A tyrosine in a loop, with an arginine right beside it, was the landmark of this site. The target was a nuclease from Halieaceae, and the binder was an antibody Fv modelled against an arginine-rich part of its surface.

Target sequence: MVSQQVASVRLPTGTDSPVQSVEATLELALASARNGLSALQASTTAIADTALDKPVHSASDYDLSGTVVRIADGDTLTLLDATNTQHKIRLHGIDTPERRQPYGNAAREALEALVAGQHIGVVVQDTDRYGRTVGTVYRNGLNVNLTLVEKGWAWWYERYARNDRELAQAQREARAARRGLWQDSHPIAPWEWRRLH

Starting Fv: VH: EVQLVQSGAEVKKPGESLKISCKGSGYDFEDYEIGWVRQMPGKGLEWMGYIFTDNSDTRYSEKFKVQVTISADKSISTAYLQWSSLKASDTAMYYCARAPDLLDDGGPLDVWGQGTLVTVSS VL: DIVMTQTPLSLSVTPGQPASISCRSSQSLLDKYGVSLLHWYLQKPGQSPQLLIYEASNRYSGVPDRFSGSGSGTDFTLKISRVEAEDVGVYYCMQTLQLPDTFGQGTKVEIK

A model of the two together, with the target as the first chain:
């Protein structure tokens, strides 16, 4: 398992404490304590390896790159590129809990911990009908979309990423380990939440 | 309860300005777009435009792009439709409605306001 | 612009009988993920429109099961298995595949 990573944090944190979740709290503590975590390299996570297989993407592998200047929720961010153009990015293939849904703030904070103020690269899969970019976000080779699913802060959005075996497997593993939102005995998918609320 | 509550009916003369409102409650206002739909007397529905309520970005139907301004104040969960100079042909019912603002090619207009009747006559 | 054509434009139905309304789009409403971005609304007399069916066949919350939607791509049908007095009004289809969003002309349903 190979990951890609992006540069350092520029944005301060200071938002609300996350909803009480052991994994969310641990995630945030790890993010803040591991400013030197850039030393841990590859994968994370470890277990499961890795690394095994991940090239570091060069700048030429990305369709967009720049510094994260805003995070709207757990699956939407804005980057500022080298020409000072802002790009609103929706993370491809995943869906995070809504702001008023259980774990919504935790999901946003998880994305913040991964990329706030950092330089990121984006591989674009699509442009939505509003002209917004839908893509896979990388920080220093780390696949951020996949990491959110692995840690239980996002759902694999099967309708829009049906053949994505990595996302599917990441969700199964997060669910089996009861990570993040999977601690809830009856979690409701965000697309179902939107229909009911 | 999810609601969109619009400002009351208006009777105006040609040349006057007008700003009508649409206030959302019972849901996270920033998670949904607000769209405006016109229904002229005895006619069908016409989409006018959307506003993204988190950052006030807009998309207009070309027909309405220079005729109206769509805006929002997310601090009070309210969207607006505004004319700088009304014409008699602006006489219509105006609805606001919300659509999901995530991950798609366009969501349905799932909750609608009660409508604001605008009558423009000399 | 995608043109949405409804047939019939008007329909008189005996209470308790079925009704069927057709909607045809000028181009496919399938997005790249195989979802038809076609929605059905009812506007009862004197009221605002209300969502009945989204994405061709999904019933919105609170909508009675006598309403069903079917079809894919360019041809869609709304069926009411047993029309009741409260079902009178104008039915609209709407596409959200590409801007500008467009509605059909409406089908007025009345009770005989």
């Amino acid at each position: 398992m190979v990951s890609q990573q992006v540069a350092s944090v520029r944005l301060p944190t200071g938002t609300d404490s996350p909803v009480q979740s052991v994994e969310a709290t641990l995630e945030l503590a790890l993010a803040s304590a591991r400013n030197g975590l850039s030393a841990l390299q590859a994968s994370t996570t470890a277990i499961a390896d890795t690394a095994l297989d991940k090239p570091v993407h060069s700048a030429s592998d990305y369709d967009l790159s720049g510094t994260v200047v805003r995070i709207a929720d757990g699956d939407t961010l804005t980057l500022l590129d080298a020409t000072n153009t802002q790009h609103k990015i929706r993370l491809h293939g995943i869906d995070t809990p809504e702001r008023r849904q259980p774990y919504g703030n935790a999901a946003r904070e998880a994305l913040e911990a991964l990329v706030a103020g950092q330089h990121i690269g984006v591989v674009v899969q699509d442009t939505d009908r509003y002209g917004r970019t839908v893509g896979t976000v990388y920080r220093n080779g780390l696949n951020v979309n996949l990491t959110l699913v692995e840690k239980g802060w996002a759902w694999w959005y099967e309708r829009y990423a049906r053949n994505d075996r990595e996302l599917a497997q990441a969700q199964r593993e997060a669910r089996a380990a009861r990570r993040g939102l999977w601690q809830d005995s009856h979690p409701i998918a965000p697309w179902e939440w939107r229909r009911l609320h | 309860e999810v609601q969109l509550v619009q400002s009351g009916a208006e009777v105006k003369k040609p040349g006057e300005s007008l700003k009508i409102s649409c206030k959302g409650s019972g849901y996270d206002f920033e998670d949904y777009e607000i769209g405006w739909v016109r229904q002229m007397p005895g006619k069908g529905l016409e989409w006018m435009g959307y506003i993204f309520t988190d950052n006030s970005d807009t998309r207009y139907s070309e027909k309405f792009k220079v005729q109206v301004t769509i805006s929002a104040d997310k601090s009070i969960s309210t969207a607006y439709l505004q004319w700088s100079s009304l014409k008699a042909s602006d006489t219509a019912m105006y609805y606001c409605a919300r659509a999901p603002d995530l991950l798609d090619d366009g969501g349905p207009l799932d909750v609608w306001g009660q409508g604001t009747l605008v009558t423009v006559s000399s | 612009d995608i043109v949405m054509t409804q047939t019939p434009l008007s329909l008189s139905v005996t209470p308790g009988q079925p009704a069927s309304i057709s909607c045809r789009s000028s181009q496919s409403l399938l997005d790249k993920y195989g979802v038809s971005l076609l929605h059905w609304y009812l506007q009862k007399p004197g009221q605002s429109p209300q969502l009945l069916i989204y994405e061709a066949s999904n019933r919105y919350s609170g909508v009675p099961d006598r309403f069903s939607g079917s079809g894919s791509g360019t041809d869609f049908t709304l069926k009411i298995s047993r029309v009741e007095a409260e079902d009178v009004g104008v039915y609209y289809c709407m596409q959200t595949l590409q801007l500008p969003d467009t509605f059909g002309q409406g089908t007025k349903v009345e009770i005989k």

Every structure and every effect on binding came from a prediction model and its scoring of the interface, with nothing measured. Numbering runs sequentially along each chain rather than following an antibody scheme. Binder residues are marked VH or VL, and all others belong to the target. Each step was compared with the parent, meaning the best design up to that point.

Step 1 was VH L102F, in CDR-H3, where the leucine only grazed Arg194. The variant scored level with the parent and was not kept. The phenylalanine did rest against Arg194, but that added contact apparently counted for little.

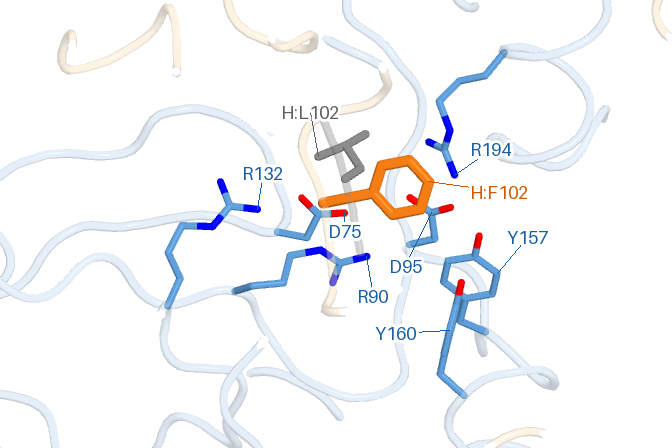
VH L102F is shown near Arg194, Tyr157 and Arg132, with the old side chain in gray, the new one in orange and target residues in blue. Each close-up shows one of several predicted models, with close polar atoms joined by dashes; only those that persist from model to model count as bonds in the text.

Step 2 paired VH D31E with VL Y33R. In CDR-H1, VH Asp31 lay against Arg99 and near the like charge of Glu98, while VL Tyr33 in CDR-L1 leaned on Tyr160. The score was essentially unchanged, so the parent stayed. VH Glu31 formed a salt bridge with Arg99, and VL Arg33 touched and hydrogen-bonded to both Arg159 and Tyr160. However, VL Tyr54 lost its hydrogen bond to Arg195, so gains and losses may have cancelled.

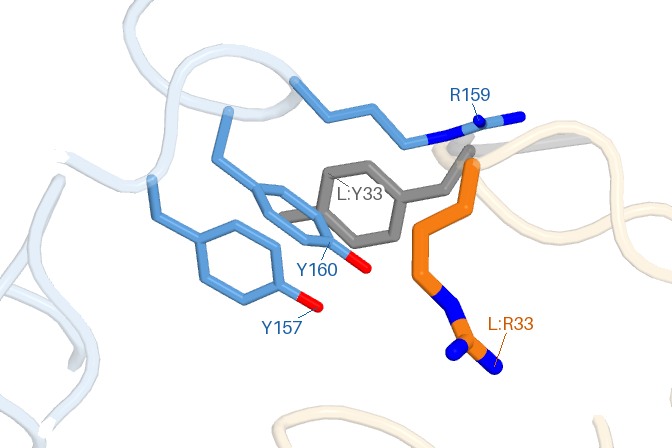
VL Y33R is shown with Arg159 and Tyr160, the old binder superimposed on the new pose.

Step 3 combined VH F52M and VL K32M. VH Phe52 in CDR-H2 sat against Tyr130, the landmark tyrosine, and Arg132, while VL Lys32 in CDR-L1 made a salt bridge with Asp126. This pair was inferior by the score and was dropped. The model could not place the variant reliably, leaving no new contacts to interpret. Losing the aromatic ring, the charge pair or both could have been responsible.

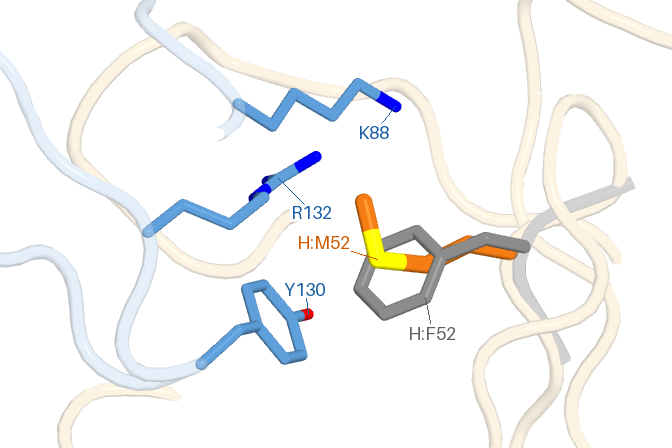
VH F52M is shown with Tyr130, Arg132 and Lys88, the variant overlaid on the earlier pose.

Step 4 was VH L103Y, at a CDR-H3 leucine that contacted Arg90 and Tyr157. It scored above the parent and replaced it. The tyrosine kept both contacts and also reached Val134 and Tyr160. A broad ring can lie against arginines as well as hydrophobic groups, so it probably filled this mixed surface better than leucine had.

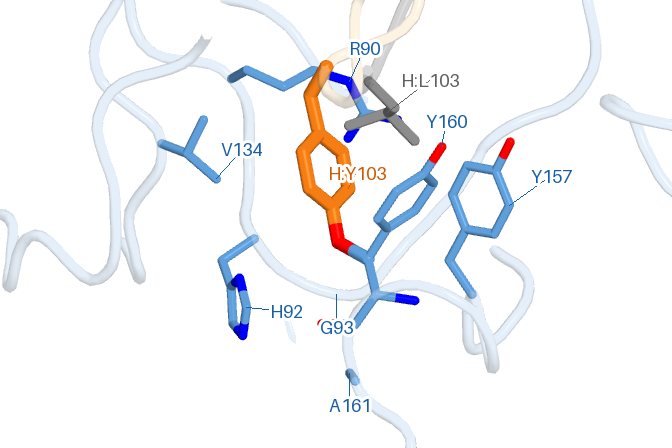
VH L103Y is shown among Arg90, Val134, Tyr157 and Tyr160.

In step 5, VL D101R changed the CDR-L3 aspartate that formed a salt bridge with Arg129. The result fell far below the parent and was discarded. No dependable pose emerged, but the likely cause was the charge reversal, which put one arginine opposite another.

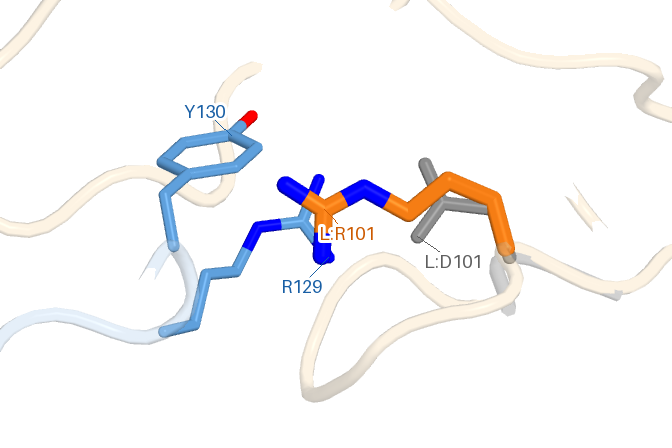
VL D101R is shown beside Arg129 and Tyr130, the variant overlaid on the earlier pose.

Step 6 was VH D104Y, where the CDR-H3 aspartate rested on Tyr160. By the score this variant was superior, and it became the parent. VH Tyr104 fitted against His92, Val134 and Tyr160 and hydrogen-bonded to His92 and the backbone of Gly93. Nearby, VH Tyr103 left Tyr160 and gained Arg132, and VL Tyr33 picked up a hydrogen bond to Asp126. The spot seemed to suit a large ring with a polar tip.

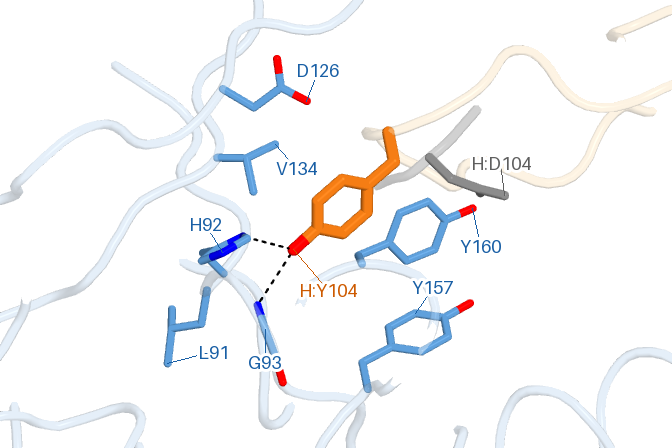
VH D104Y is shown with His92, Gly93, Val134 and Tyr160.

Step 7 made two CDR-H3 mutations, VH D101S and VH Y103G. VH Asp101 had a salt bridge to Arg132, and VH Tyr103 by then lay across Lys88, Arg90, Arg132 and Val134. The variant was far inferior by the score, and neither mutation was kept. The serine found no stable partner, and the glycine merely brushed Arg90 and Asp128. New contacts elsewhere, including a hydrogen bond from VH Tyr50 to Arg129, did not compensate. The lost charge, the lost ring and a more flexible loop were all plausible causes that this step could not separate.

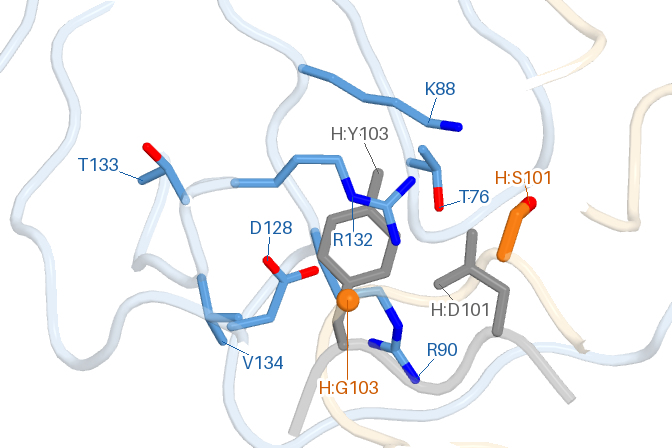
VH Y103G and VH D101S are shown with Lys88, Arg90, Asp128, Arg132 and Val134.

Step 8, VH Y104I, replaced the tyrosine that bonded to His92 and Gly93 and touched Val134 and Tyr160. It scored below the parent, so the tyrosine stayed. The isoleucine settled against Asp126, Asp128 and Val134, while VH Tyr103 took over the hydrogen bonds to His92 and Gly93 and let go of Arg132. VH Leu102 also lost contact with Arg194, as did VH Asp105 with Tyr160. One tyrosine apparently could not do the work of two.

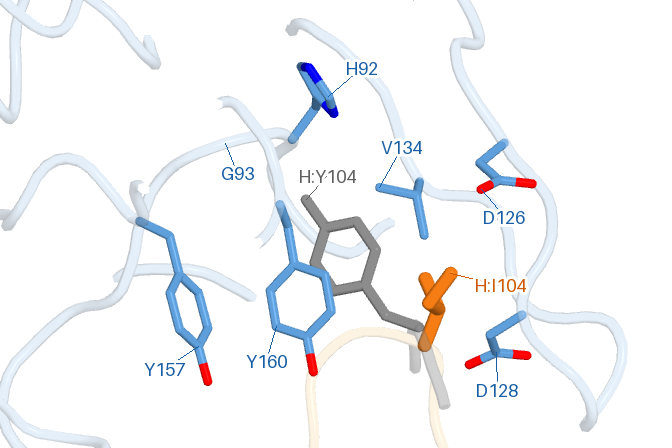
VH Y104I is shown with His92, Gly93, Asp126, Asp128 and Val134.

Step 9 was VH R59N, in CDR-H2, where the arginine lay against Tyr130 and hydrogen-bonded to its backbone. Variant and parent scored about alike, and the parent was retained. The asparagine still touched Tyr130 without that bond, VH Tyr50 lost its contact with Tyr130, and VL Lys32 gained a hydrogen bond to the Gln125 backbone. The arginine's bond was probably either minor or offset.

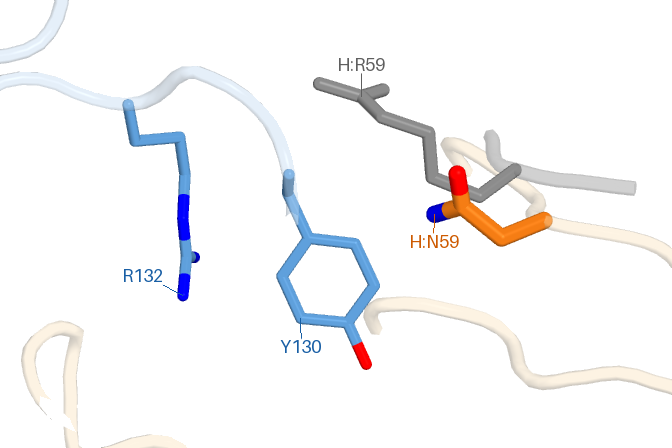
VH R59N is shown next to Tyr130 and Arg132.

Step 10 joined VH R98K with VH Y103Q. VH Arg98, at the base of CDR-H3, only skimmed His197, whereas VH Tyr103 covered Lys88, Arg90, Arg132 and Val134. Together they scored far below the parent and were set aside. The lysine made no lasting contact, the glutamine offered just a hydrogen bond to Arg90, and the salt bridge from VH Asp101 to Arg132 disappeared. Loss of the ring would fit steps 4 and 7, although the lysine may have contributed too.

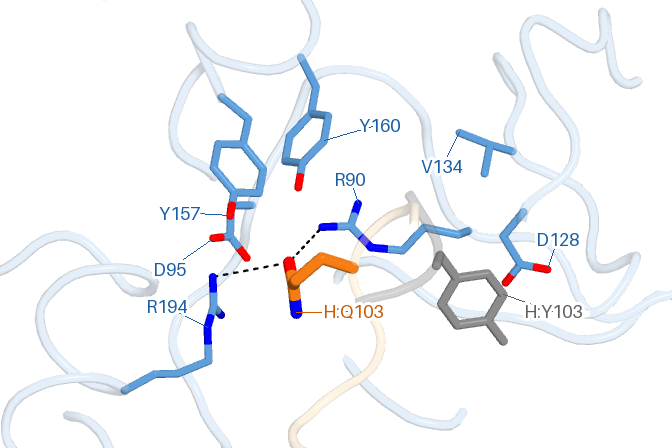
VH Y103Q is shown with Arg90, Val134, Tyr157 and Tyr160.

In step 11, VH E33M altered a CDR-H1 glutamate that both touched and hydrogen-bonded to Tyr130. The score hardly moved, and the mutation was not carried forward. Methionine preserved the packing without the bond, and the backbone of VH Leu102 gained a hydrogen bond to Arg132, while some CDR-H1 contacts with Arg99 and Arg100 lapsed. As in step 9, an individual hydrogen bond to Tyr130 looked dispensable.

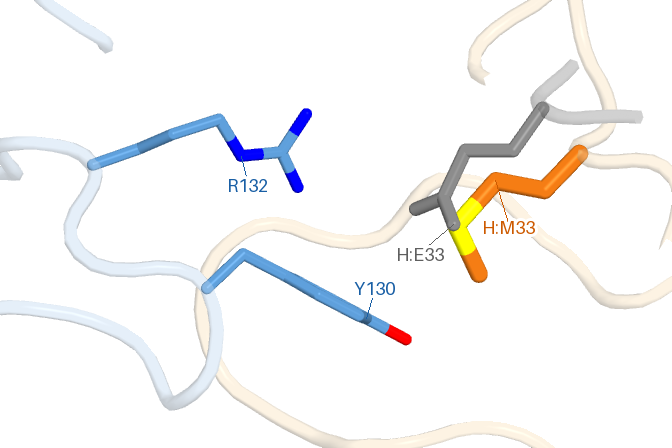
VH E33M is shown beside Tyr130 and Arg132.

Step 12 was VH R98Y alone, at the arginine that skimmed His197. It proved inferior by the score, so the arginine remained. The tyrosine had no consistent contact with the target, and so small a change in contacts did not explain the result. The arginine may have helped to shape CDR-H3.

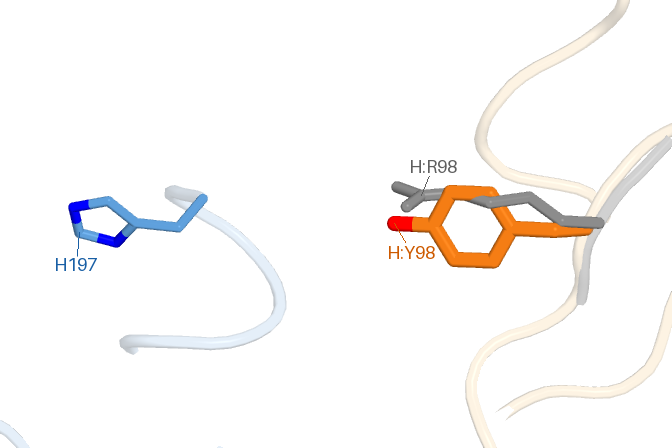
VH R98Y is shown with His197.

Step 13 was VL L99W, at a CDR-L3 leucine nestled against Tyr130. This variant scored far below the parent and was dropped. The tryptophan held no steady contact and the binder shifted on the target, separating VH Arg59 from Tyr130 and VH Tyr103 from Arg132, and breaking a backbone hydrogen bond from VH Tyr27 to Arg100. The indole was probably too bulky for the space.

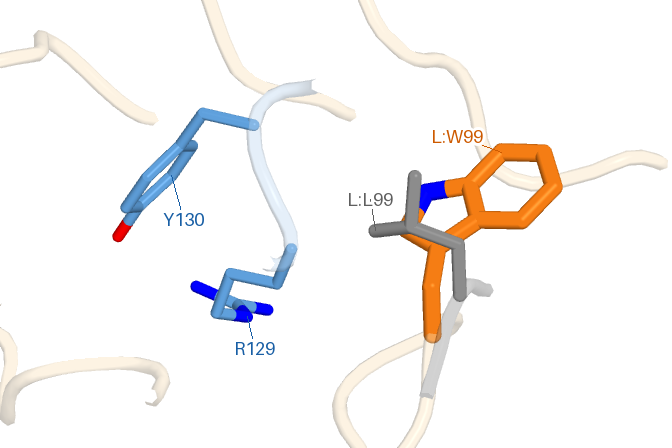
VL L99W is shown with Arg129 and Tyr130.

Step 14 combined VH N55D and VL V35Y. VH Asn55 in CDR-H2 had only a glancing contact with Lys88, and VL Val35 in CDR-L1 sat against Arg159. The pair was superior by the score, and both mutations were kept. VH Asp55 formed a salt bridge with Lys88, alongside that of VH Asp54, while VL Tyr35 maintained the contact with Arg159. The added charge pair, a broader face against the arginine or both may have helped, as neither mutation was tried alone.

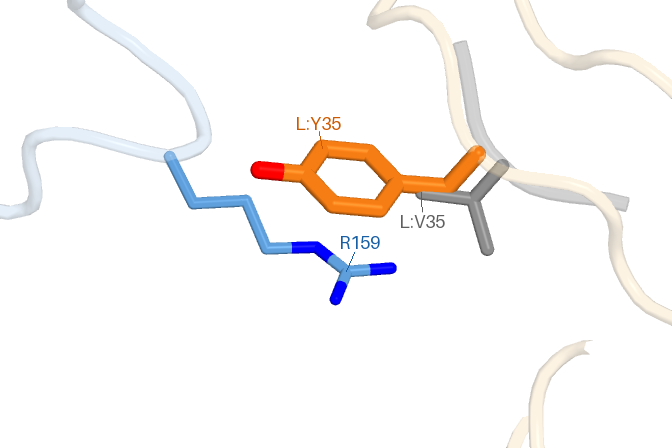
VL V35Y is shown against Arg159.

The best design overall carried VH N55D, VH L103Y, VH D104Y and VL V35Y. It scored far above the start, and its interface was predicted with confidence.

Final Fv: VH: EVQLVQSGAEVKKPGESLKISCKGSGYDFEDYEIGWVRQMPGKGLEWMGYIFTDDSDTRYSEKFKVQVTISADKSISTAYLQWSSLKASDTAMYYCARAPDLYYDGGPLDVWGQGTLVTVSS VL: DIVMTQTPLSLSVTPGQPASISCRSSQSLLDKYGYSLLHWYLQKPGQSPQLLIYEASNRYSGVPDRFSGSGSGTDFTLKISRVEAEDVGVYYCMQTLQLPDTFGQGTKVEIK

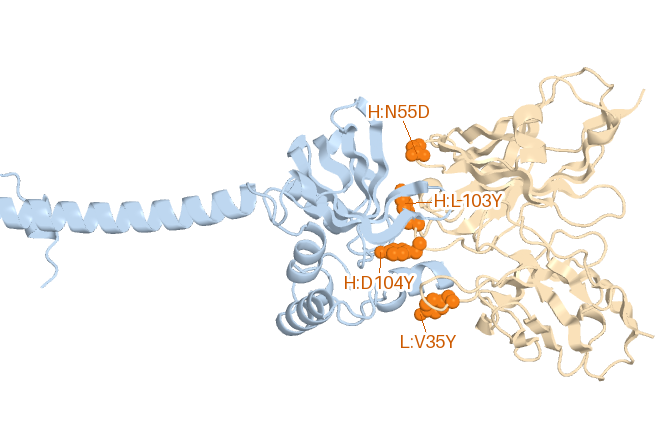
The whole final complex is shown with the target in pale blue, the binder in pale orange and the side chains that differ from the start as orange spheres.

For this target, the predictions favored aromatic bulk in CDR-H3 surrounded by complementary charges. The clearest support was for two tyrosines, VH Tyr103 spread over Lys88, Arg90, Arg132 and Val134, and VH Tyr104 hydrogen-bonded to His92 and Gly93. Among the charges, VL Asp101 opposite Arg129 had the most direct evidence. The best model also paired VH Asp101 with Arg132, VH Asp54 and VH Asp55 with Lys88, and VL Lys32 with Asp126, with further acidic side chains facing Arg99 and Arg159.

Around Tyr130, the predictions favored a snug fit, supplied in part by VL Leu99 and VH Phe52, and tolerated the loss of a hydrogen bond from either VH Glu33 or VH Arg59. They argued against a positive charge facing Arg129, a side chain as large as tryptophan at VL position 99, tyrosine in place of VH Arg98, and giving up the ring at VH position 103 or 104.